Nanobody replacements against Shewanella N(4)-acetylcytidine amidohydrolase

The target is N(4)-acetylcytidine amidohydrolase from Shewanella sp. Its site spans helices, strands and loops, and mixes aromatic and aliphatic side chains with charged ones of both signs.

Target sequence: MLTKITFFERFEQDILSGAKTITLRDEAESHVFAGQILPVSTFEDDRWFCDIEVIEVVPVLFSELTEQHAAQENMTLPELRRVIQEIYPGLEQLFQIRFCLVQ

Starting nanobody (VHH): QLQLQESGPGLVKPSETLSLTCTVSGGSVSSSGYIWGWIRQPPGKGLEWIGHIDDSGSTKYNPSLENRVTISVDTSKNQFSLKLSSVTAADTAVYYCARDYENLDFSPDLMVRGQGTLVTVSS

Every structure and change in binding described here comes from computation, not measurement. Numbering is sequential along each chain, with no antibody scheme. Each candidate is made from, and compared with, the best design so far, called the current lead.

1. D100W+Y101V+F106V, all in CDR3, comes out far ahead in the prediction and becomes the current lead. The starting nanobody cannot be placed reliably on the target, so there are no old contacts to compare. Now Trp100 rests against target Phe8 and Val106 against target Leu24, while Val101 touches target Val83 and hydrogen-bonds through its backbone to target Arg10. Better hydrophobic fit may seat the loop, but no single replacement can take the credit.

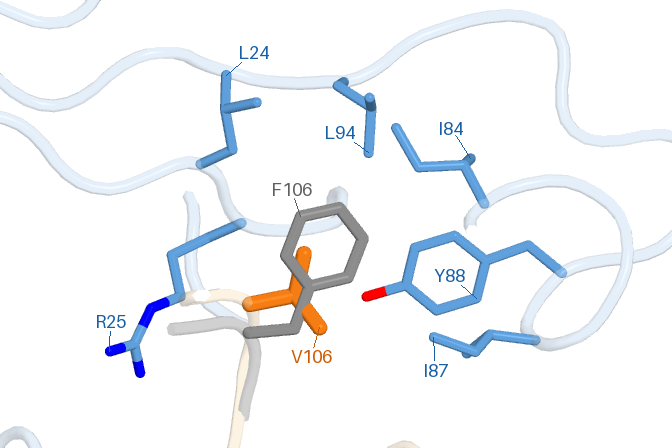
F106V near target Leu24, Ile87 and Tyr88, with the old side chain gray, the new one orange and target residues blue. Here and below, any dashes link polar atoms that lie close in one sampled model; the description keeps to bonds found in a majority of the models.

2. With W100E, predicted affinity rises sharply, and the replacement is carried forward. Like the tryptophan, Glu100 lies against target Phe8, but it adds a salt bridge to target Arg10, the likely source of the gain. Elsewhere, binder Met111 meets target Phe43, and binder Asp105 gives up a backbone hydrogen bond to target Thr23.

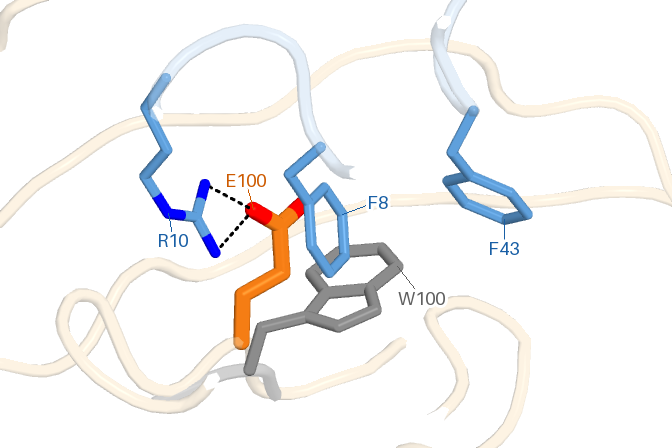
W100E beside target Phe8, Arg10 and Phe43.

3. V101N+V106L+S107G underperforms in silico. Asn101 trades packing against target Val83 for a backbone hydrogen bond to target Arg10, Leu106 still touches target Leu24, and Gly107 lacks the serine's hydrogen bond to target Glu29. Binder Leu104 also leaves Val83, so reduced cover of that hydrophobic side chain may contribute.

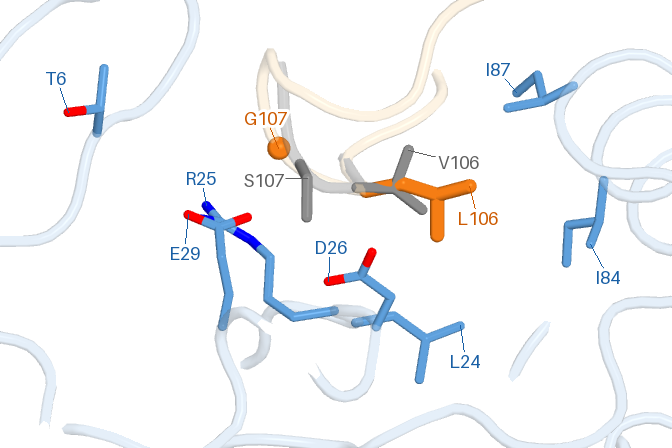
V106L+S107G near target Leu24, Arg25 and Glu29.

4. The predicted effect of I35Y+S107D+L110N is positive, making this the current lead. In CDR1, Tyr35 leans on target Arg10, which the isoleucine hardly reaches. In CDR3, Asn110 keeps the leucine's contact with target Tyr88 and adds a hydrogen bond. Asp107 touches target Glu29 but loses the serine's hydrogen bond, and its charge looks awkward beside both Glu29 and target Asp26. The gain belongs to the set and need not mean that each part helps.

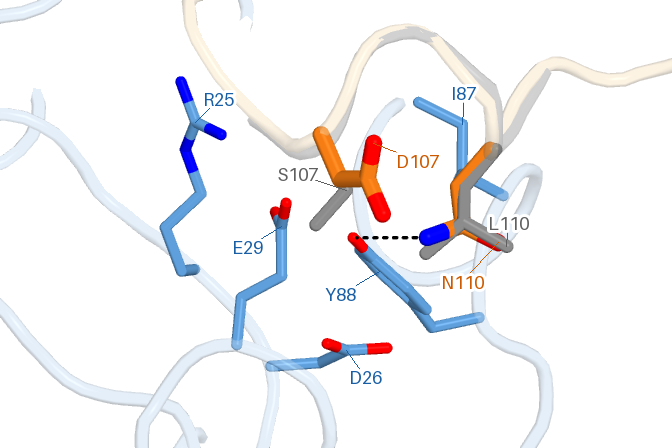
S107D+L110N with target Asp26, Glu29 and Tyr88.

5. K60N leaves predicted affinity about level and is not kept. Lys60, in CDR2, forms salt bridges with target Glu9 and Glu44, whereas the asparagine finds no lasting partner. Those bridges may be worth little overall, as is common when water competes for the charges.

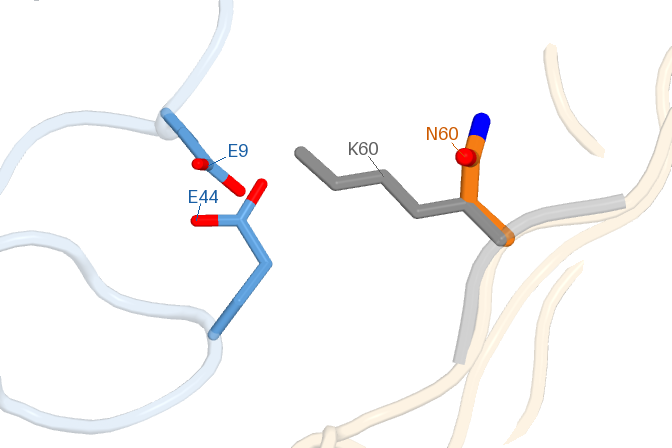
K60N with target Glu9 and Glu44.

6. D105W+P108R+D109V comes out far behind in the prediction. Binder Asp105 normally bridges to target Lys20 and Arg25, hydrogen-bonds to target Thr23, and uses its backbone to bond with target Leu24 and Glu73. Tryptophan abandons this network and lies against target Thr6, Phe7, Phe8 and Phe11. Binder Pro108 normally covers target Thr6, Phe7, Phe8 and Phe43, but arginine keeps only Phe43 and brings a positive charge near target Lys4. Binder position 109 has little contact either way, so the cost probably lies at 105, 108 or both.

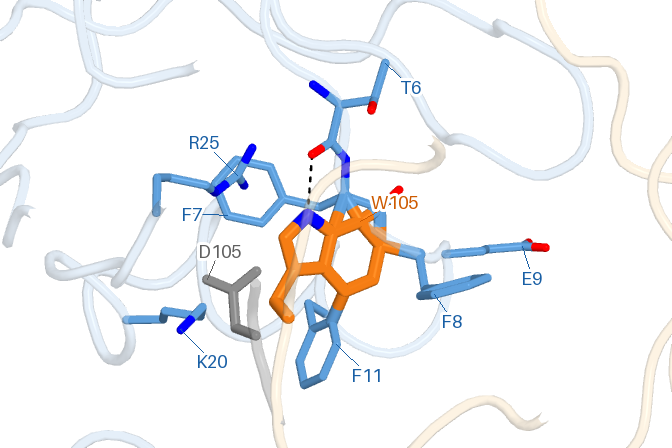
D105W among target Phe7, Phe11, Lys20 and Arg25.

7. Predicted affinity falls with L104H. This CDR3 leucine sits against target Glu73, Met75 and Val83, while histidine keeps Val83 and shifts toward target Ile87. Binder Tyr34 also loses its hydrogen bond to target Arg82. An aliphatic side chain seems to suit this largely nonpolar patch better than a polar ring does.

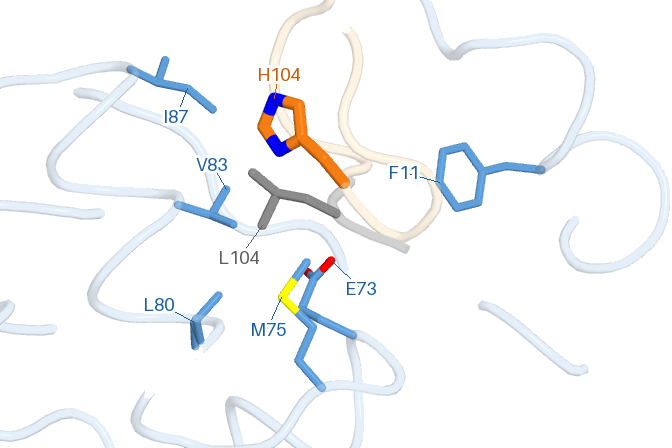
L104H with target Glu73, Met75, Val83 and Ile87.

8. N110L has a roughly neutral predicted effect, so Asn110 stays. The restored leucine still contacts target Tyr88, without the hydrogen bond. That bond therefore looks dispensable, and the gain in candidate 4 more likely comes from I35Y, S107D or the pair.

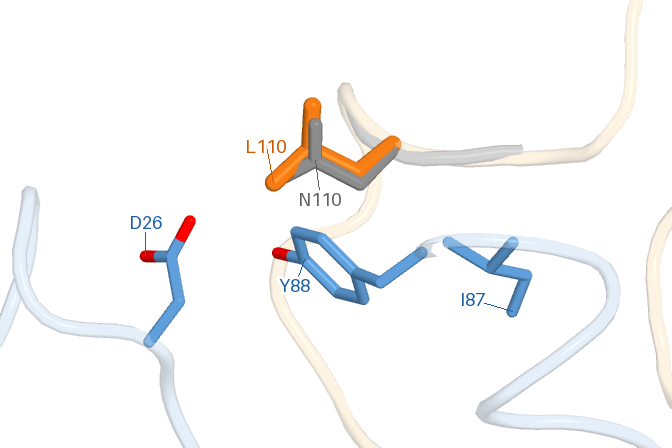
N110L near target Asp26, Ile87 and Tyr88.

9. E102Q+D105Q+P108S underperforms badly in silico. Gln102 preserves the backbone hydrogen bond to target Arg10. Gln105 hydrogen-bonds to target Lys20 but, being neutral, forms no salt bridge with it or with target Arg25. Ser108 bonds to target Glu29 and retains only target Phe43 from the proline's contacts. As in candidate 6, the charge at binder position 105 and the ring at 108 disappear together, so their costs cannot be separated.

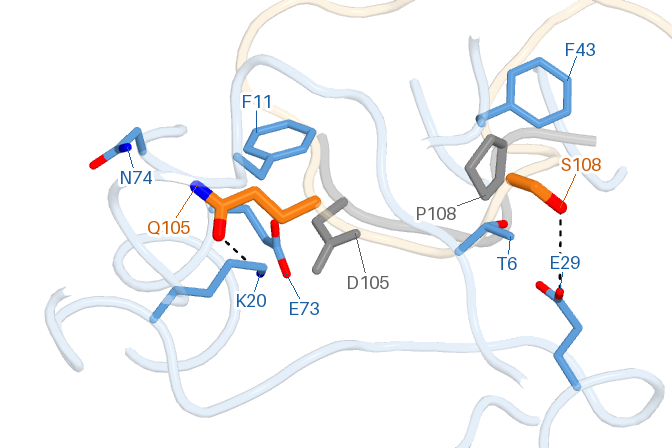
D105Q+P108S with target Phe11, Lys20, Glu29 and Phe43.

10. Y34N comes out slightly behind in the prediction. The CDR1 tyrosine hydrogen-bonds to target Arg82, while the shorter asparagine makes no persistent contact. Binder Val106 also slips off target Leu24 and Tyr88. The tyrosine's reach appears to be a modest help.

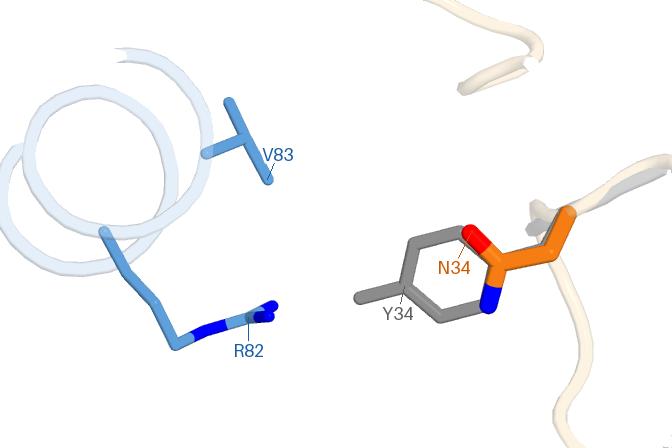
Y34N beside target Arg82 and Val83.

11. For Y35D+V106Y+P108S, the predicted effect is strongly negative. Asp35 exchanges the tyrosine's packing for a salt bridge to target Arg10, but binder Glu100 loses its own bridge to that arginine. Tyr106 leaves the valine's place by target Leu24 and Tyr88 for target Thr6, Phe7, Phe8 and Phe43, the patch vacated by binder Pro108, and Ser108 only grazes Phe43. This suggests a rearranged loop whose new contacts do not repay those lost.

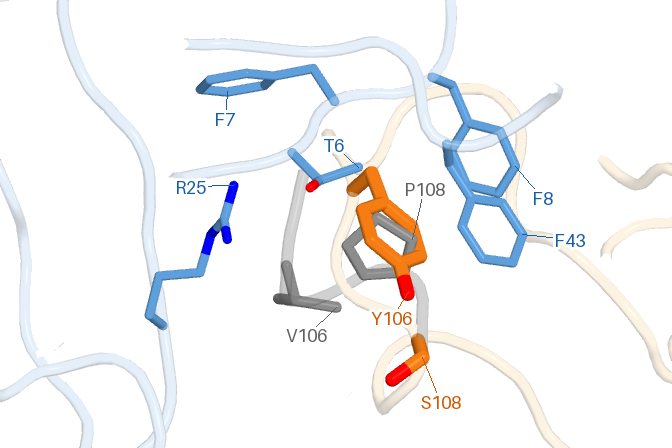
V106Y+P108S near target Thr6, Phe7, Phe8 and Phe43, with the old binder laid onto the new pose.

12. R99K+N103L+N110H makes predicted affinity fall steeply. Lys99 keeps the arginine's salt bridge to target Glu86. Leu103 touches target Asn74 and Met75 but cannot make the asparagine's hydrogen bond to the Asn74 backbone. His110 hydrogen-bonds to target Asp26 instead of target Tyr88. Binder Asp105 also loses its bridge to target Arg25 and its backbone bond to target Glu73, so part of the damage may be indirect.

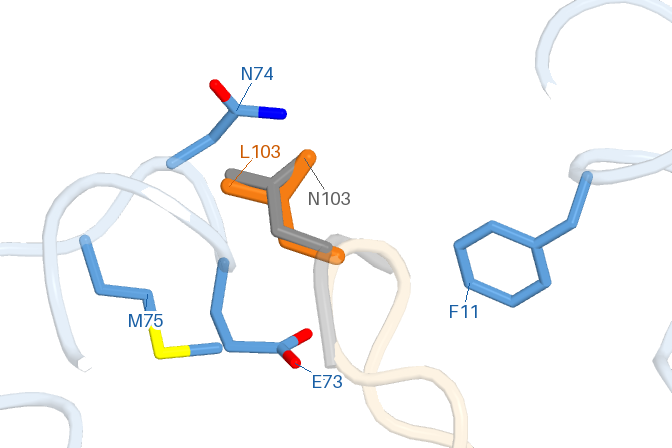
N103L with target Glu73, Asn74 and Met75.

13. Y35I+E100A+E102L underperforms the current lead in silico. Ile35 still touches target Arg10, and Leu102 keeps the backbone bond to it. Ala100, however, loses the Arg10 salt bridge and scarcely reaches target Phe8. That is the likeliest cause and agrees with candidate 2, although it is not isolated here.

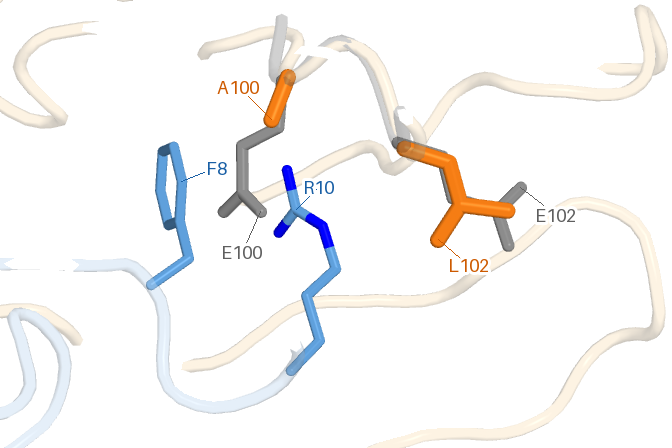
E100A+E102L beside target Phe8 and Arg10.

14. H52D comes out about even in the prediction and is not adopted. The CDR2 histidine only brushes target Arg10, and aspartate forms no stable contact. Placing an opposite charge in the neighbourhood is apparently not enough to make a salt bridge.

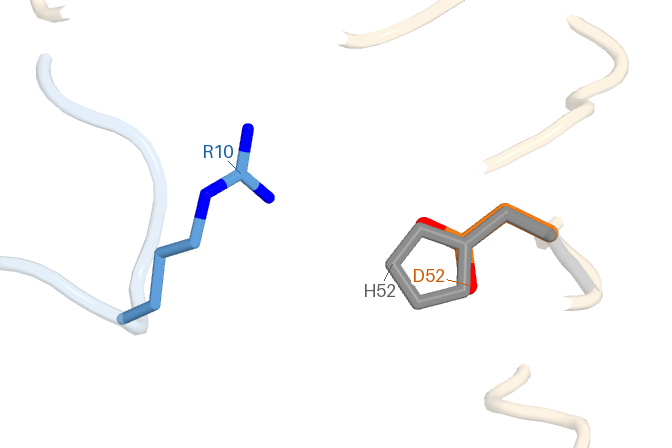
H52D near target Arg10.

15. Predicted affinity falls a long way with Y34W+E102W+D107G. Trp34 swaps the hydrogen bond to target Arg82 for contact with target Val83, and Trp102 retains the backbone bond to target Arg10. Gly107 removes the acid near target Asp26 and Glu29 and bonds backbone to backbone with target Leu24. Binder Tyr35 loses its packing against Arg10, but the contacts do not readily explain so large a drop.

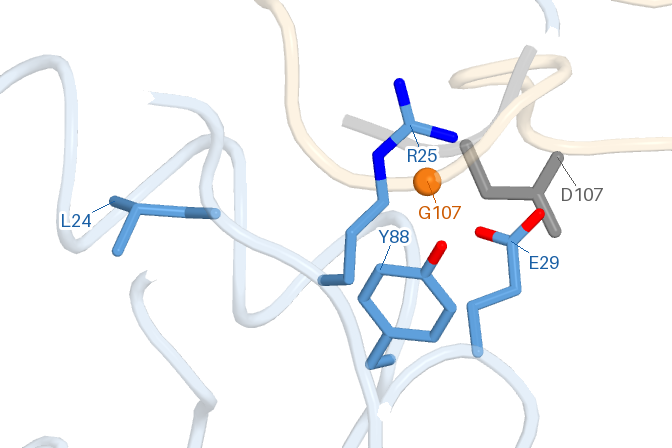
D107G with target Leu24, Arg25, Glu29 and Tyr88.

16. The predicted effect of V106Y+D107S+N110G is negative. Tyr106 keeps the valine's partners and adds target Arg25 and Asp26, hydrogen-bonding to target Asp26 and Tyr88. Ser107 moves from target Glu29 to target Phe8 and Phe43, and Gly110 all but loses Tyr88. Meanwhile, binder Asn103 stops packing against target Asn74, and binder Leu104 leaves target Glu73 and Val83. Gains in one part of CDR3 seem to come at the expense of another.

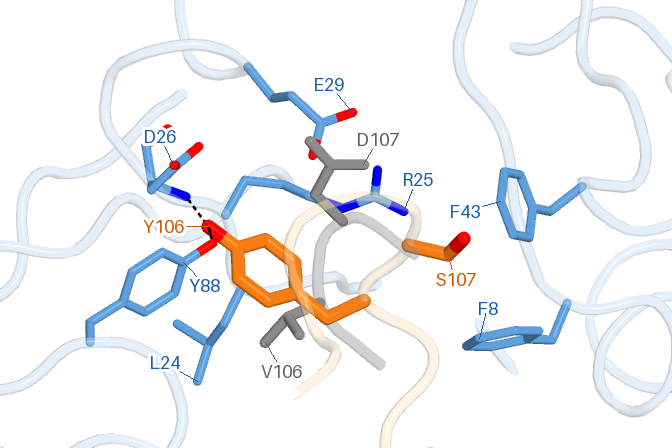
V106Y+D107S among target Phe8, Leu24, Asp26, Phe43 and Tyr88.

The best design overall is candidate 4, which comes out far ahead of the start in the prediction and has a confidently modelled interface. Relative to the start, it carries I35Y+D100E+Y101V+F106V+S107D+L110N.

Final sequence: QLQLQESGPGLVKPSETLSLTCTVSGGSVSSSGYYWGWIRQPPGKGLEWIGHIDDSGSTKYNPSLENRVTISVDTSKNQFSLKLSSVTAADTAVYYCAREVENLDVDPDNMVRGQGTLVTVSS

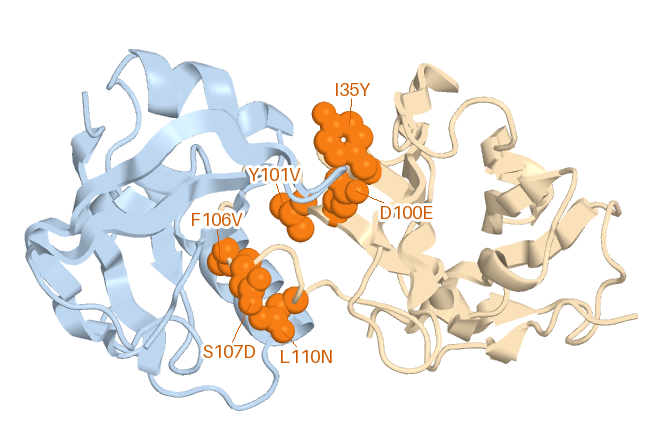
The whole final complex, with the target pale blue, the binder pale orange and side chains that differ from the start as orange spheres.

Against this target, the predictions favor an interface carried by CDR3, combining well-placed acids with compact hydrophobic side chains. Single replacements best support glutamate at binder position 100, facing target Arg10, and leucine at 104, against target Met75 and Val83. Combined replacements suggest keeping aspartate at 105 for target Lys20 and Arg25, proline at 108 for the target's phenylalanine patch, asparagine at 103 for the target Asn74 backbone, and valines at 101 and 106.

In CDR1, the predictions mildly favor Tyr34, while Tyr35, like Asp107 in CDR3, is supported only as part of a set. Binder position 110 accepts asparagine or leucine, and the replacements tried at 52 and 60 make little difference. The predictions disfavor histidine at 104 and combinations that remove the acids at 100 or 105, replace Pro108, enlarge Val106 or put glycine at 107 or 110, even when those changes bring new contacts of their own.